Nanobody Binding to a DUF6968 Domain-Containing Protein: Worked Problems

The target is a DUF6968 domain-containing protein from Pseudomonadota, numbered sequentially along the chain shown: MSTEQDDFQVSLERRLKVQRNPDSIVDIIIQIGYPKWTEPDIEARCPVAIRGDLGRVSDIAGIDPIDAMKNALTFVETYLKQKDSQTKVLWPDGESYF
The binder is a nanobody, also numbered sequentially, and its starting sequence is the first current lead: QVQLVESGGGLVQAGASLRLSCAASGSIFSGYLIYSGWYRQAPGKQRELVAAIRISDGIANYADSVKGRFTISRDRAKNMVYLQMNSLKPEDTAVYYCNFKSYRGGEFEESWGQGTQVTVSS

Folding the sequences together gives this model.
Amino acid sequence: MSTEQDDFQVSLERRLKVQRNPDSIVDIIIQIGYPKWTEPDIEARCPVAIRGDLGRVSDIAGIDPIDAMKNALTFVETYLKQKDSQTKVLWPDGESYF
Amino acid sequence: QVQLVESGGGLVQAGASLRLSCAASGSIFSGYLIYSGWYRQAPGKQRELVAAIRISDGIANYADSVKGRFTISRDRAKNMVYLQMNSLKPEDTAVYYCNFKSYRGGEFEESWGQGTQVTVSS
């Protein structure tokens, strides 16, 4: 279960499950916000949360809004791969995510 | 943990050049999503970002106040980020801080140096 909702406007969302052991499966929700310039023409940021797990993270930086969104997606993919190596990341129907 | 050390500051006359260096400890450039920048803070003013660089390919952006005069660069092999400051003006007087933003172990981290003083006399 997510610990924070609506602390940023969500642009993209994906619902997943994490199986910590055969008897423990929990829901997580990947949320990506809207990337925005935070320093005009210098730096952008994109909000990210993994609800039910890591929670809200510091906004992901990029050289422009598109780069910040790309970095946000890369962060999520890298984190899920690392988590899958320790536990099992699943689609909602129980199929392996990776 | 990333440790950052700035150097190259000093007292110069208007029109002079300085090159600031930022040495990062460890294998910071072996990670991903690595962005660096130089900030400055004059007495009584808020800290401002003057230059930023994407470490992977060296693409850089600059504040309007320094465009054409300052150049940010990096050396991935030496774990260094530089700020070449040309045509310095008294308005550039500030403490300059290098900054790194990186991903490590499931965390997106931001690290700061202790700063180096740049003073430009008129």
Nobody has measured binding here; the structures and the effects described are all computed by a structure prediction model.

Problem: The first candidate carries one mutation, arginine in place of Gly106 in CDR3 of the binder. What does a long, charged side chain do at this position?

Solution: The mutation is predicted to impair binding strongly, so the starting design remains the current lead. Gly106 sits only lightly against the target's Leu54, Phe75, Tyr79 and Gln82. With arginine, the model no longer places the binder with confidence, so no new contacts can be read. A likely reason is size: glycine has no side chain, and the space beside it may not suit a large one.

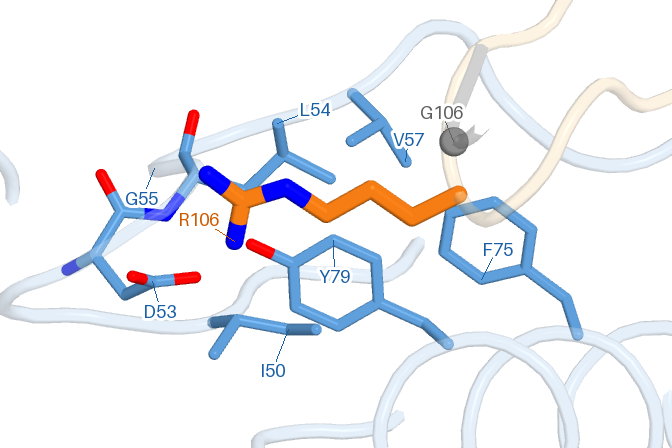
Arginine in place of Gly106, laid onto the earlier design's pose, with the old side chain in gray, the new one in orange and target residues including Leu54, Phe75 and Tyr79 in blue. In every panel, a dashed line is a polar contact in that particular model; the description keeps to bonds found in a majority of the models.

Problem: The next candidate has methionine in place of Asn61, in CDR2. Can a nonpolar side chain of roughly similar length do the work of asparagine?

Solution: This mutation is computed to be highly unfavorable, and the current lead is unchanged. Asn61 lies against the target's Asp41, Ile42 and Ile63, and its side chain hydrogen-bonds to the backbone of Ile42 and Ile63. The methionine variant has no reliable predicted placement. Methionine cannot replace asparagine's polar hydrogen bonding, which probably accounts for much of the loss.

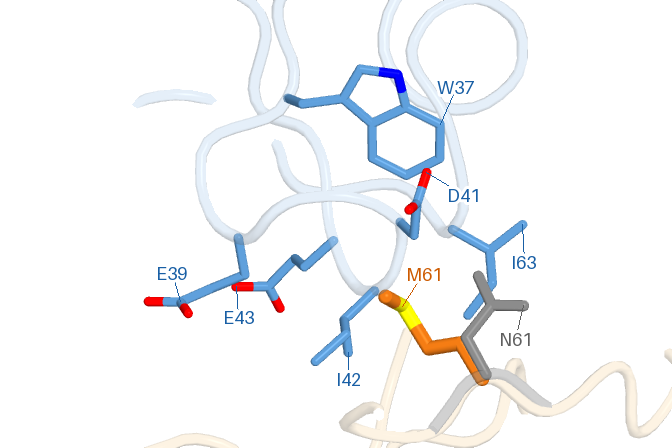
Methionine in place of Asn61, laid onto the earlier design's pose, near the target's Asp41, Ile42 and Ile63.

Problem: Two mutations arrive together: threonine in place of Ile59 in CDR2, and leucine in place of Glu107 in CDR3. How does the pair fare?

Solution: Together they are predicted to improve binding, and the double mutant becomes the current lead. Ile59 only grazes the target's Ile63, whereas Thr59 rests firmly against it. Position 107 has no lasting target contact before or after, and the binder's Tyr32 loses its packing against the target's Thr74. These small changes do not fully explain the gain, and the two mutations cannot be credited separately.

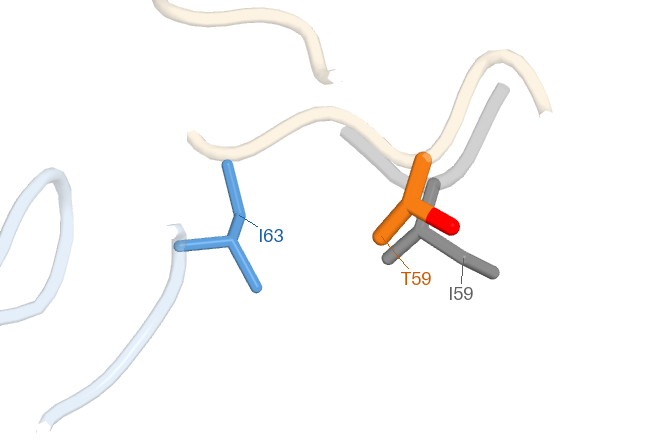
Threonine in place of Ile59, beside the target's Ile63.

Problem: Now isoleucine in place of Tyr35, in CDR1, is tried on the current lead. The swap trades a large, polar-tipped aromatic ring for a smaller, purely nonpolar side chain. Which does the model prefer?

Solution: It prefers isoleucine: the mutation is predicted to improve binding greatly, and it is carried forward in the new current lead. Tyr35 packs against the target's Gly62 and Ile63 and hydrogen-bonds to Asp67 and Asn71. Ile35 gives up those hydrogen bonds but packs on Ala61, Gly62 and Ile63. Nearby, the binder's Arg54 gains packing on Ile63, and its Lys101 gains packing on Glu43 and Ala61, while Tyr32 and Leu33 lose contacts with the target's helix. A compact nonpolar side chain seems well matched to this largely nonpolar patch.

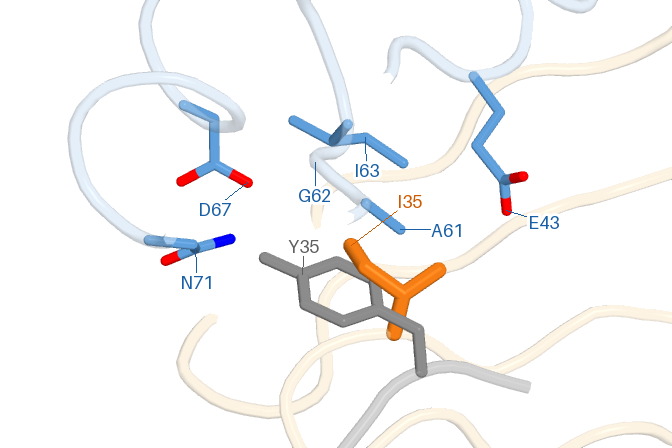
Isoleucine in place of Tyr35, near the target's Ala61, Gly62, Ile63, Asp67 and Asn71.

Problem: A double candidate puts histidine in place of Ile35 in CDR1 and histidine in place of Thr59 in CDR2. What follows from two polar rings here?

Solution: The pair is computed to be neutral, so the current lead stays. His35 keeps the packing on the target's Ala61, Gly62 and Ile63 and adds packing and a hydrogen bond to Glu43. His59 still packs on Ile63, as Thr59 does. Against this, the binder's Lys101 loses its packing on Glu43. Gains and losses may simply offset each other, though the pair does not show what either histidine does alone.

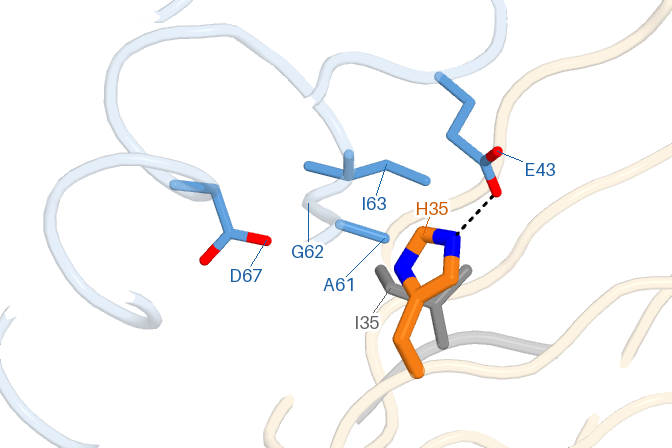
Histidine in place of Ile35, near the target's Glu43, Ala61, Gly62, Ile63 and Asp67.

Problem: The next candidate combines methionine in place of Arg54, in CDR2, with leucine in place of Gly106, in CDR3. Is extra nonpolar surface a good exchange for a positive charge?

Solution: Not by this prediction: the pair is computed to be highly unfavorable, and the current lead stands. Arg54 forms a salt bridge with the target's Asp67 and packs on Ile63, while Met54 merely skims that area. Leu106 does gain packing on Phe75, Tyr79 and Gln82, yet the total is far worse. Losing the charge pairing with Asp67 is a plausible cause, but Leu106 may contribute too.

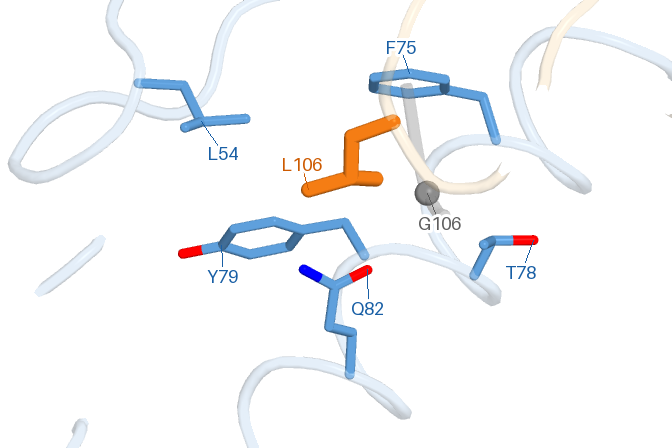
Leucine in place of Gly106, near the target's Leu54, Phe75, Thr78, Tyr79 and Gln82.

Problem: Two neighbors in CDR3 change at once: glutamate in place of Arg104 and aspartate in place of Gly105. Does the added negative charge matter?

Solution: Hardly: the pair is predicted to leave binding about where it was, and the current lead is kept. Position 104 makes no lasting contact with the target in either form. Gly105 lightly touches the target's Gln82, and Asp105 lightly touches Thr78 and Gln82. With so little contact on either side of the change, a small effect is unsurprising.

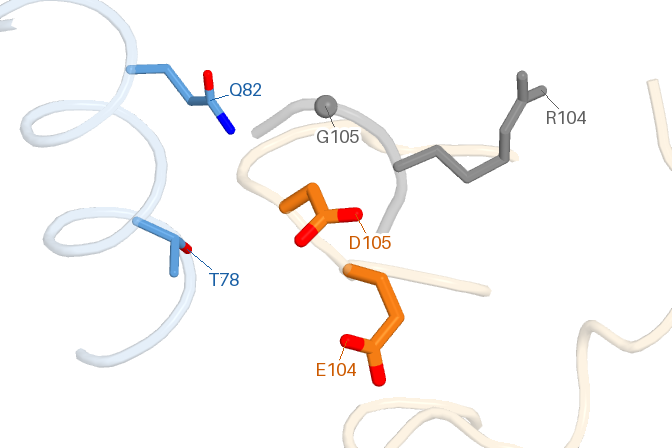
Aspartate in place of Gly105 and glutamate in place of Arg104, near the target's Thr78 and Gln82.

Problem: Tyrosine in place of Gly105, again in CDR3, is the only mutation in this candidate. What does a large aromatic side chain bring?

Solution: It is computed to be neutral, and the current lead remains. Tyr105 packs on the target's Thr78 and Gln82, where Gly105 makes only a glancing contact with Gln82. The model shows more contact but no predicted benefit, and the contacts alone do not say why.

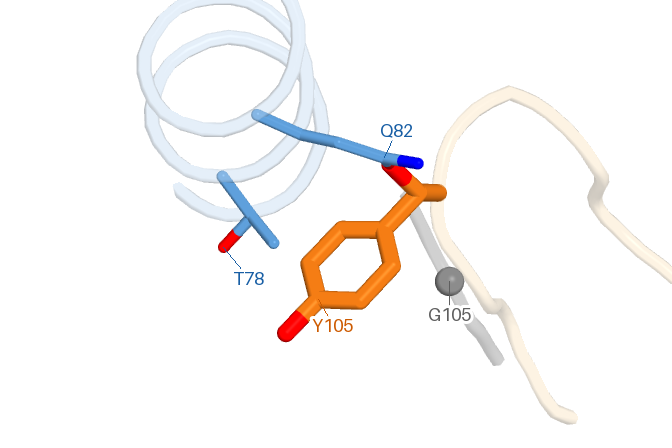
Tyrosine in place of Gly105, near the target's Thr78 and Gln82.

Problem: Lysine in place of Tyr103, in CDR3, swaps an aromatic ring for a flexible positive charge. What is the effect?

Solution: The mutation is predicted to impair binding, and the current lead is retained. Tyr103 packs on the target's Ile60, Asn71 and Phe75, and its side chain hydrogen-bonds to the backbone of Asn71. Lys103 has only a faint contact with Thr74. Lysine offers no aromatic surface to set against Phe75, which probably explains part of the loss.

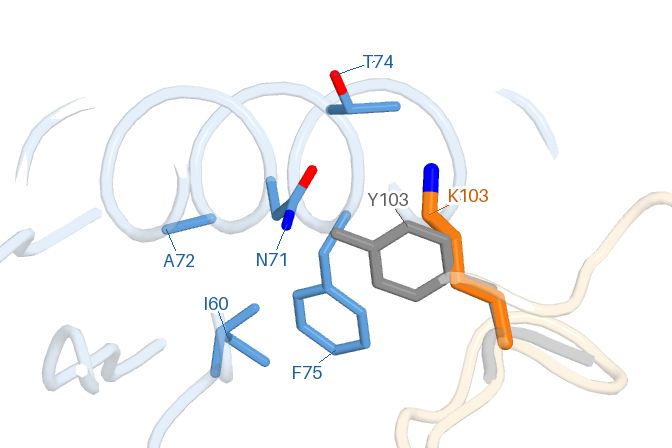
Lysine in place of Tyr103, near the target's Ile60, Asn71, Thr74 and Phe75.

Problem: Here glycine in place of Arg54, in CDR2, is paired with tyrosine in place of Gly105, in CDR3. Given what Tyr105 does alone, what can be learned about Arg54?

Solution: The pair is computed to be highly unfavorable, so the current lead does not change. Gly54 loses the salt bridge with the target's Asp67 and keeps only a slight touch on Ile63. Tyr105 packs on Gln82, and on this same lead it is neutral by itself. The predicted loss therefore points to position 54, where removing the positive charge leaves Asp67 without its partner.

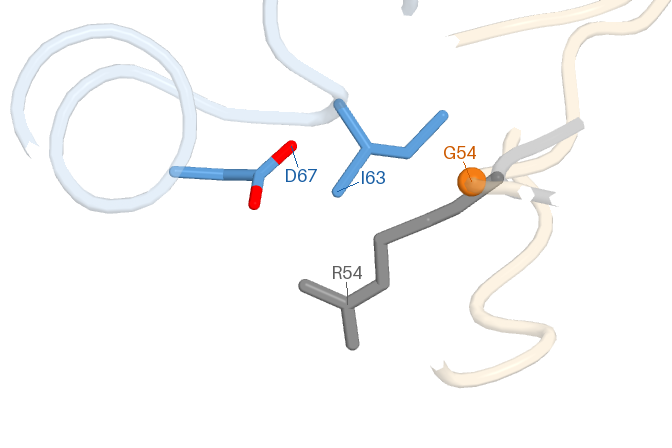
Glycine in place of Arg54, near the target's Ile63 and Asp67.

Problem: Two side chains are trimmed together: valine in place of Ile34 in CDR1, and glycine in place of Asn61 in CDR2. How much does the interface tolerate?

Solution: Very little, it appears: the pair is predicted to impair binding strongly, and the current lead holds. Ile34 packs on the target's Asn71, but Val34 has no lasting contact. Gly61 loses the hydrogen bonds to the backbone of Ile42 and Ile63 and most of the packing around them. The binder's Lys101 also loses its packing on Glu43 and Ala61, and its Glu110 loses a salt bridge with the target's Arg45. The missing polar side chain at 61 is a likely contributor, but the two mutations are not separated.

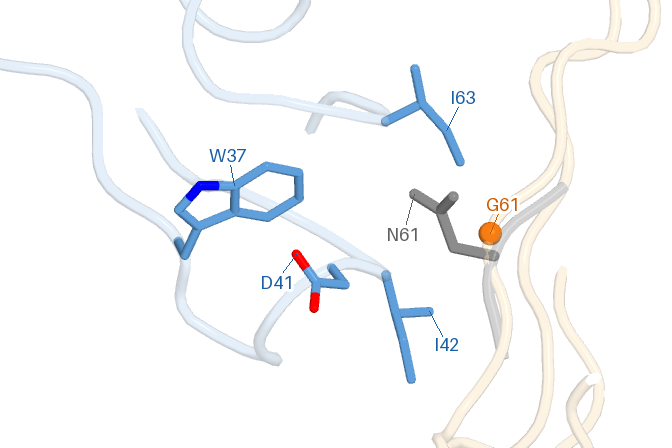
Glycine in place of Asn61, near the target's Trp37, Asp41, Ile42 and Ile63.

Problem: This candidate has glutamine in place of Thr59, in CDR2, and proline in place of Leu107, in CDR3. Do these two positions demand particular side chains?

Solution: The pair is computed to make no real difference, and the current lead stays in place. Gln59 packs on the target's Ile63 just as Thr59 does. Pro107 packs on Leu54, where Leu107 only brushes Phe75, while the binder's Tyr103 loses its packing on Ile60. The contacts are largely preserved or exchanged, which fits a neutral result.

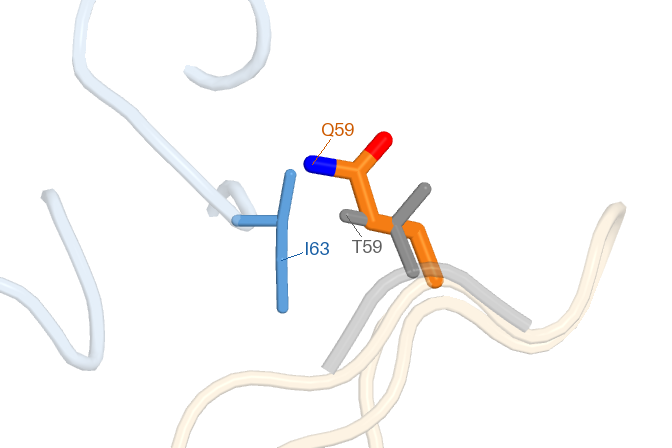
Glutamine in place of Thr59, beside the target's Ile63.

Problem: Glutamate in place of Ile35, in CDR1, comes with isoleucine in place of Thr59, in CDR2. Can position 35 carry a negative charge?

Solution: The pair is predicted to impair binding strongly, and the current lead is untouched. Ile35 packs on the target's Ala61, Gly62 and Ile63, and Thr59 packs on Ile63; with both replaced, the model gives no trustworthy placement. A negative charge probably suits this nonpolar patch poorly, particularly with the target's own Glu43 and Asp67 close by. Still, Ile59 changes at the same time, so the blame cannot be assigned for certain.

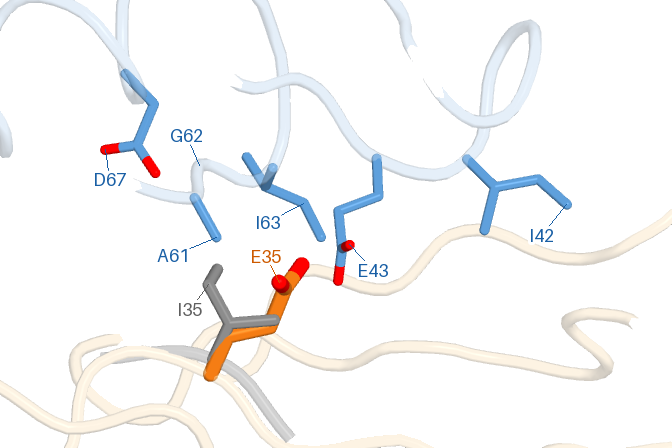
Glutamate in place of Ile35, laid onto the earlier design's pose, near the target's Glu43, Ala61, Gly62, Ile63 and Asp67.

Problem: Glutamine in place of Asn61, in CDR2, keeps the same polar group on a side chain one carbon longer. Is that close enough?

Solution: The mutation is computed to be unfavorable, and the current lead is not replaced. Gln61 still packs on the target's Asp41, Ile42 and Ile63, but the hydrogen bonds that Asn61 makes to the backbone of Ile42 and Ile63 are gone. Since the packing survives, the lost hydrogen bonds are the likeliest reason, and side-chain length seems to matter as well as polarity.

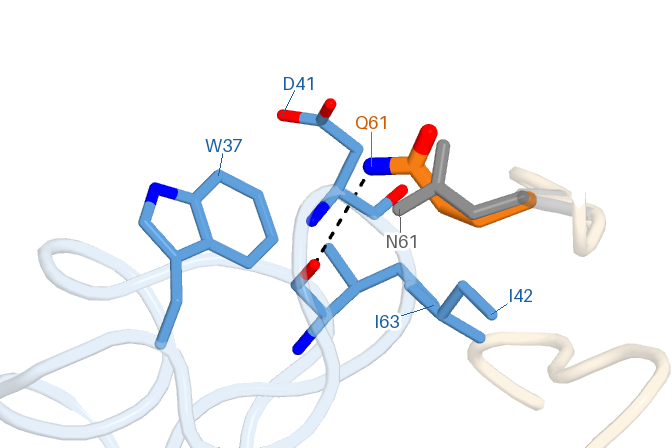
Glutamine in place of Asn61, near the target's Trp37, Asp41, Ile42 and Ile63.

Problem: Alanine in place of Ser36, in CDR1, is joined by tyrosine in place of Phe108, in CDR3. What might one small trim and one added hydroxyl achieve?

Solution: Together they are predicted to improve binding, and this double mutant is the new current lead. Position 36 has no lasting target contact in either form. Phe108 packs on the target's Ile60 and Ala61; Tyr108 packs on Ser58, Ile60 and Phe75, and its side chain hydrogen-bonds to the backbone of Ala61. The binder's Leu107 also gains packing on Leu54 and Tyr79. Tyrosine's ability to both pack and hydrogen-bond may help, although Ala36 is not ruled out as a contributor.

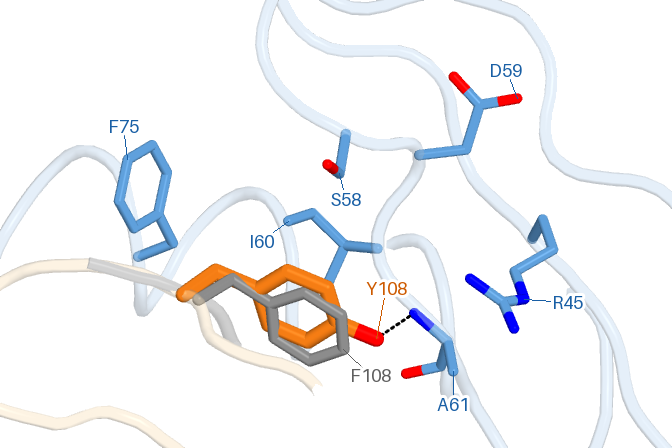
Tyrosine in place of Phe108, near the target's Ser58, Ile60, Ala61 and Phe75.

Problem: Arginine in place of Gly106, in CDR3, returns, now on the current lead with its altered surroundings. Does the new context change the answer?

Solution: The mutation is again predicted to impair binding, though less drastically than on the starting design, and the current lead stays. In this lead, the backbone of Gly106 hydrogen-bonds to the target's Gln82. Arg106 loses that bond and only skims Phe75, Tyr79 and Gln82, and the binder's Leu107 loses its packing on Tyr79. As before, the bulk of arginine is a reasonable suspect.

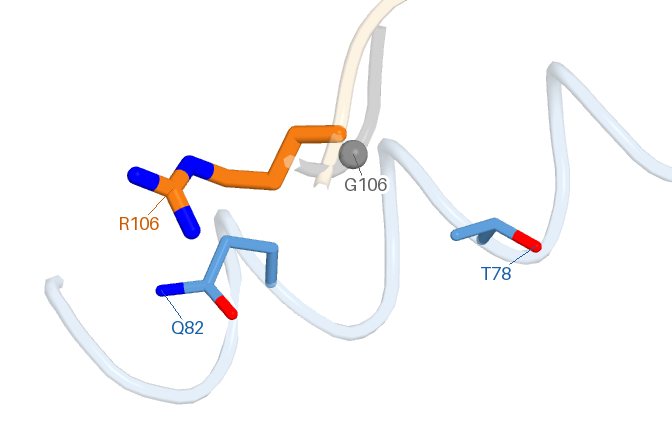
Arginine in place of Gly106 on the later lead, near the target's Thr78 and Gln82.

Problem: Histidine in place of Gly106 is combined with phenylalanine in place of Tyr108, both in CDR3. What happens when the two change together?

Solution: The pair is computed to be highly unfavorable, and the current lead is kept. His106 packs on the target's Leu54 and Tyr79, but the backbone hydrogen bond to Gln82 disappears. Phe108 keeps its packing on Ser58 while losing Ile60, Phe75 and the hydrogen bond to the backbone of Ala61. Leu107 also loses Leu54 and Tyr79. Phenylalanine lacks the hydroxyl needed for tyrosine's hydrogen bond, which may explain part of the loss, but the two effects remain tangled.

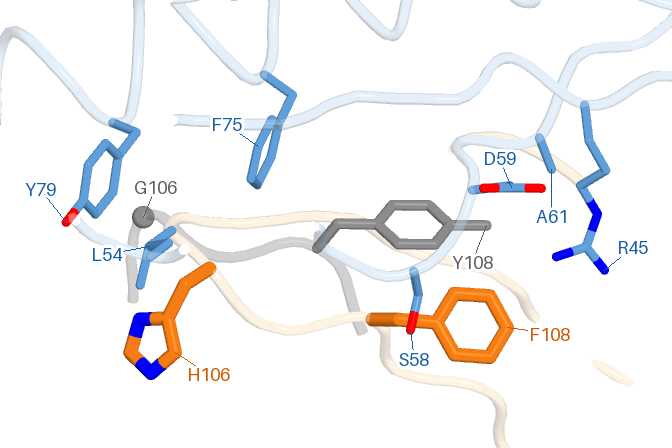
Phenylalanine in place of Tyr108 and histidine in place of Gly106, near the target's Leu54, Ser58, Ala61, Phe75 and Tyr79.

The best design overall is therefore the lead carrying Thr59, Leu107, Ile35, Ala36 and Tyr108, and it is predicted to bind far better than the start: QVQLVESGGGLVQAGASLRLSCAASGSIFSGYLIIAGWYRQAPGKQRELVAAIRISDGTANYADSVKGRFTISRDRAKNMVYLQMNSLKPEDTAVYYCNFKSYRGGLYEESWGQGTQVTVSS

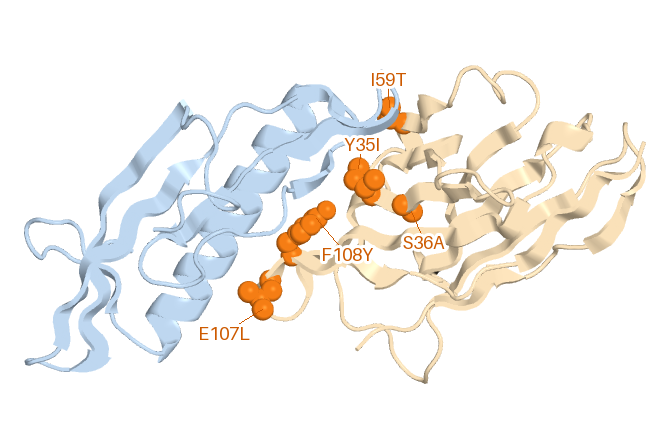
The whole final complex, with the target in pale blue, the binder in pale orange and the side chains that differ from the start as orange spheres.

What does this target want from a binder? The predictions favor a positive charge at position 54 to pair with the target's Asp67; both replacements of Arg54 score poorly, and the glycine variant makes the clearest case. They favor asparagine at 61, hydrogen-bonding to the backbone of Ile42 and Ile63, since methionine and even glutamine fall short. At 35, a compact nonpolar side chain suits Ala61, Gly62 and Ile63; histidine is tolerated in a pair, while glutamate looks risky. At 103, an aromatic ring that can also hydrogen-bond is preferred to lysine. Tyrosine at 108 appears helpful, though it is only ever tested alongside another mutation.

Glycine is the safest choice at 106: arginine is unfavorable in both settings, and leucine and histidine appear only in poor pairs. Positions 59, 104 and 105 look more forgiving, and extra contact at 105 brings no predicted gain. The main things to avoid are losing the charge at 54, losing the hydrogen bonds at 61 and adding bulk at 106. More contact alone is not a reliable guide to a better prediction.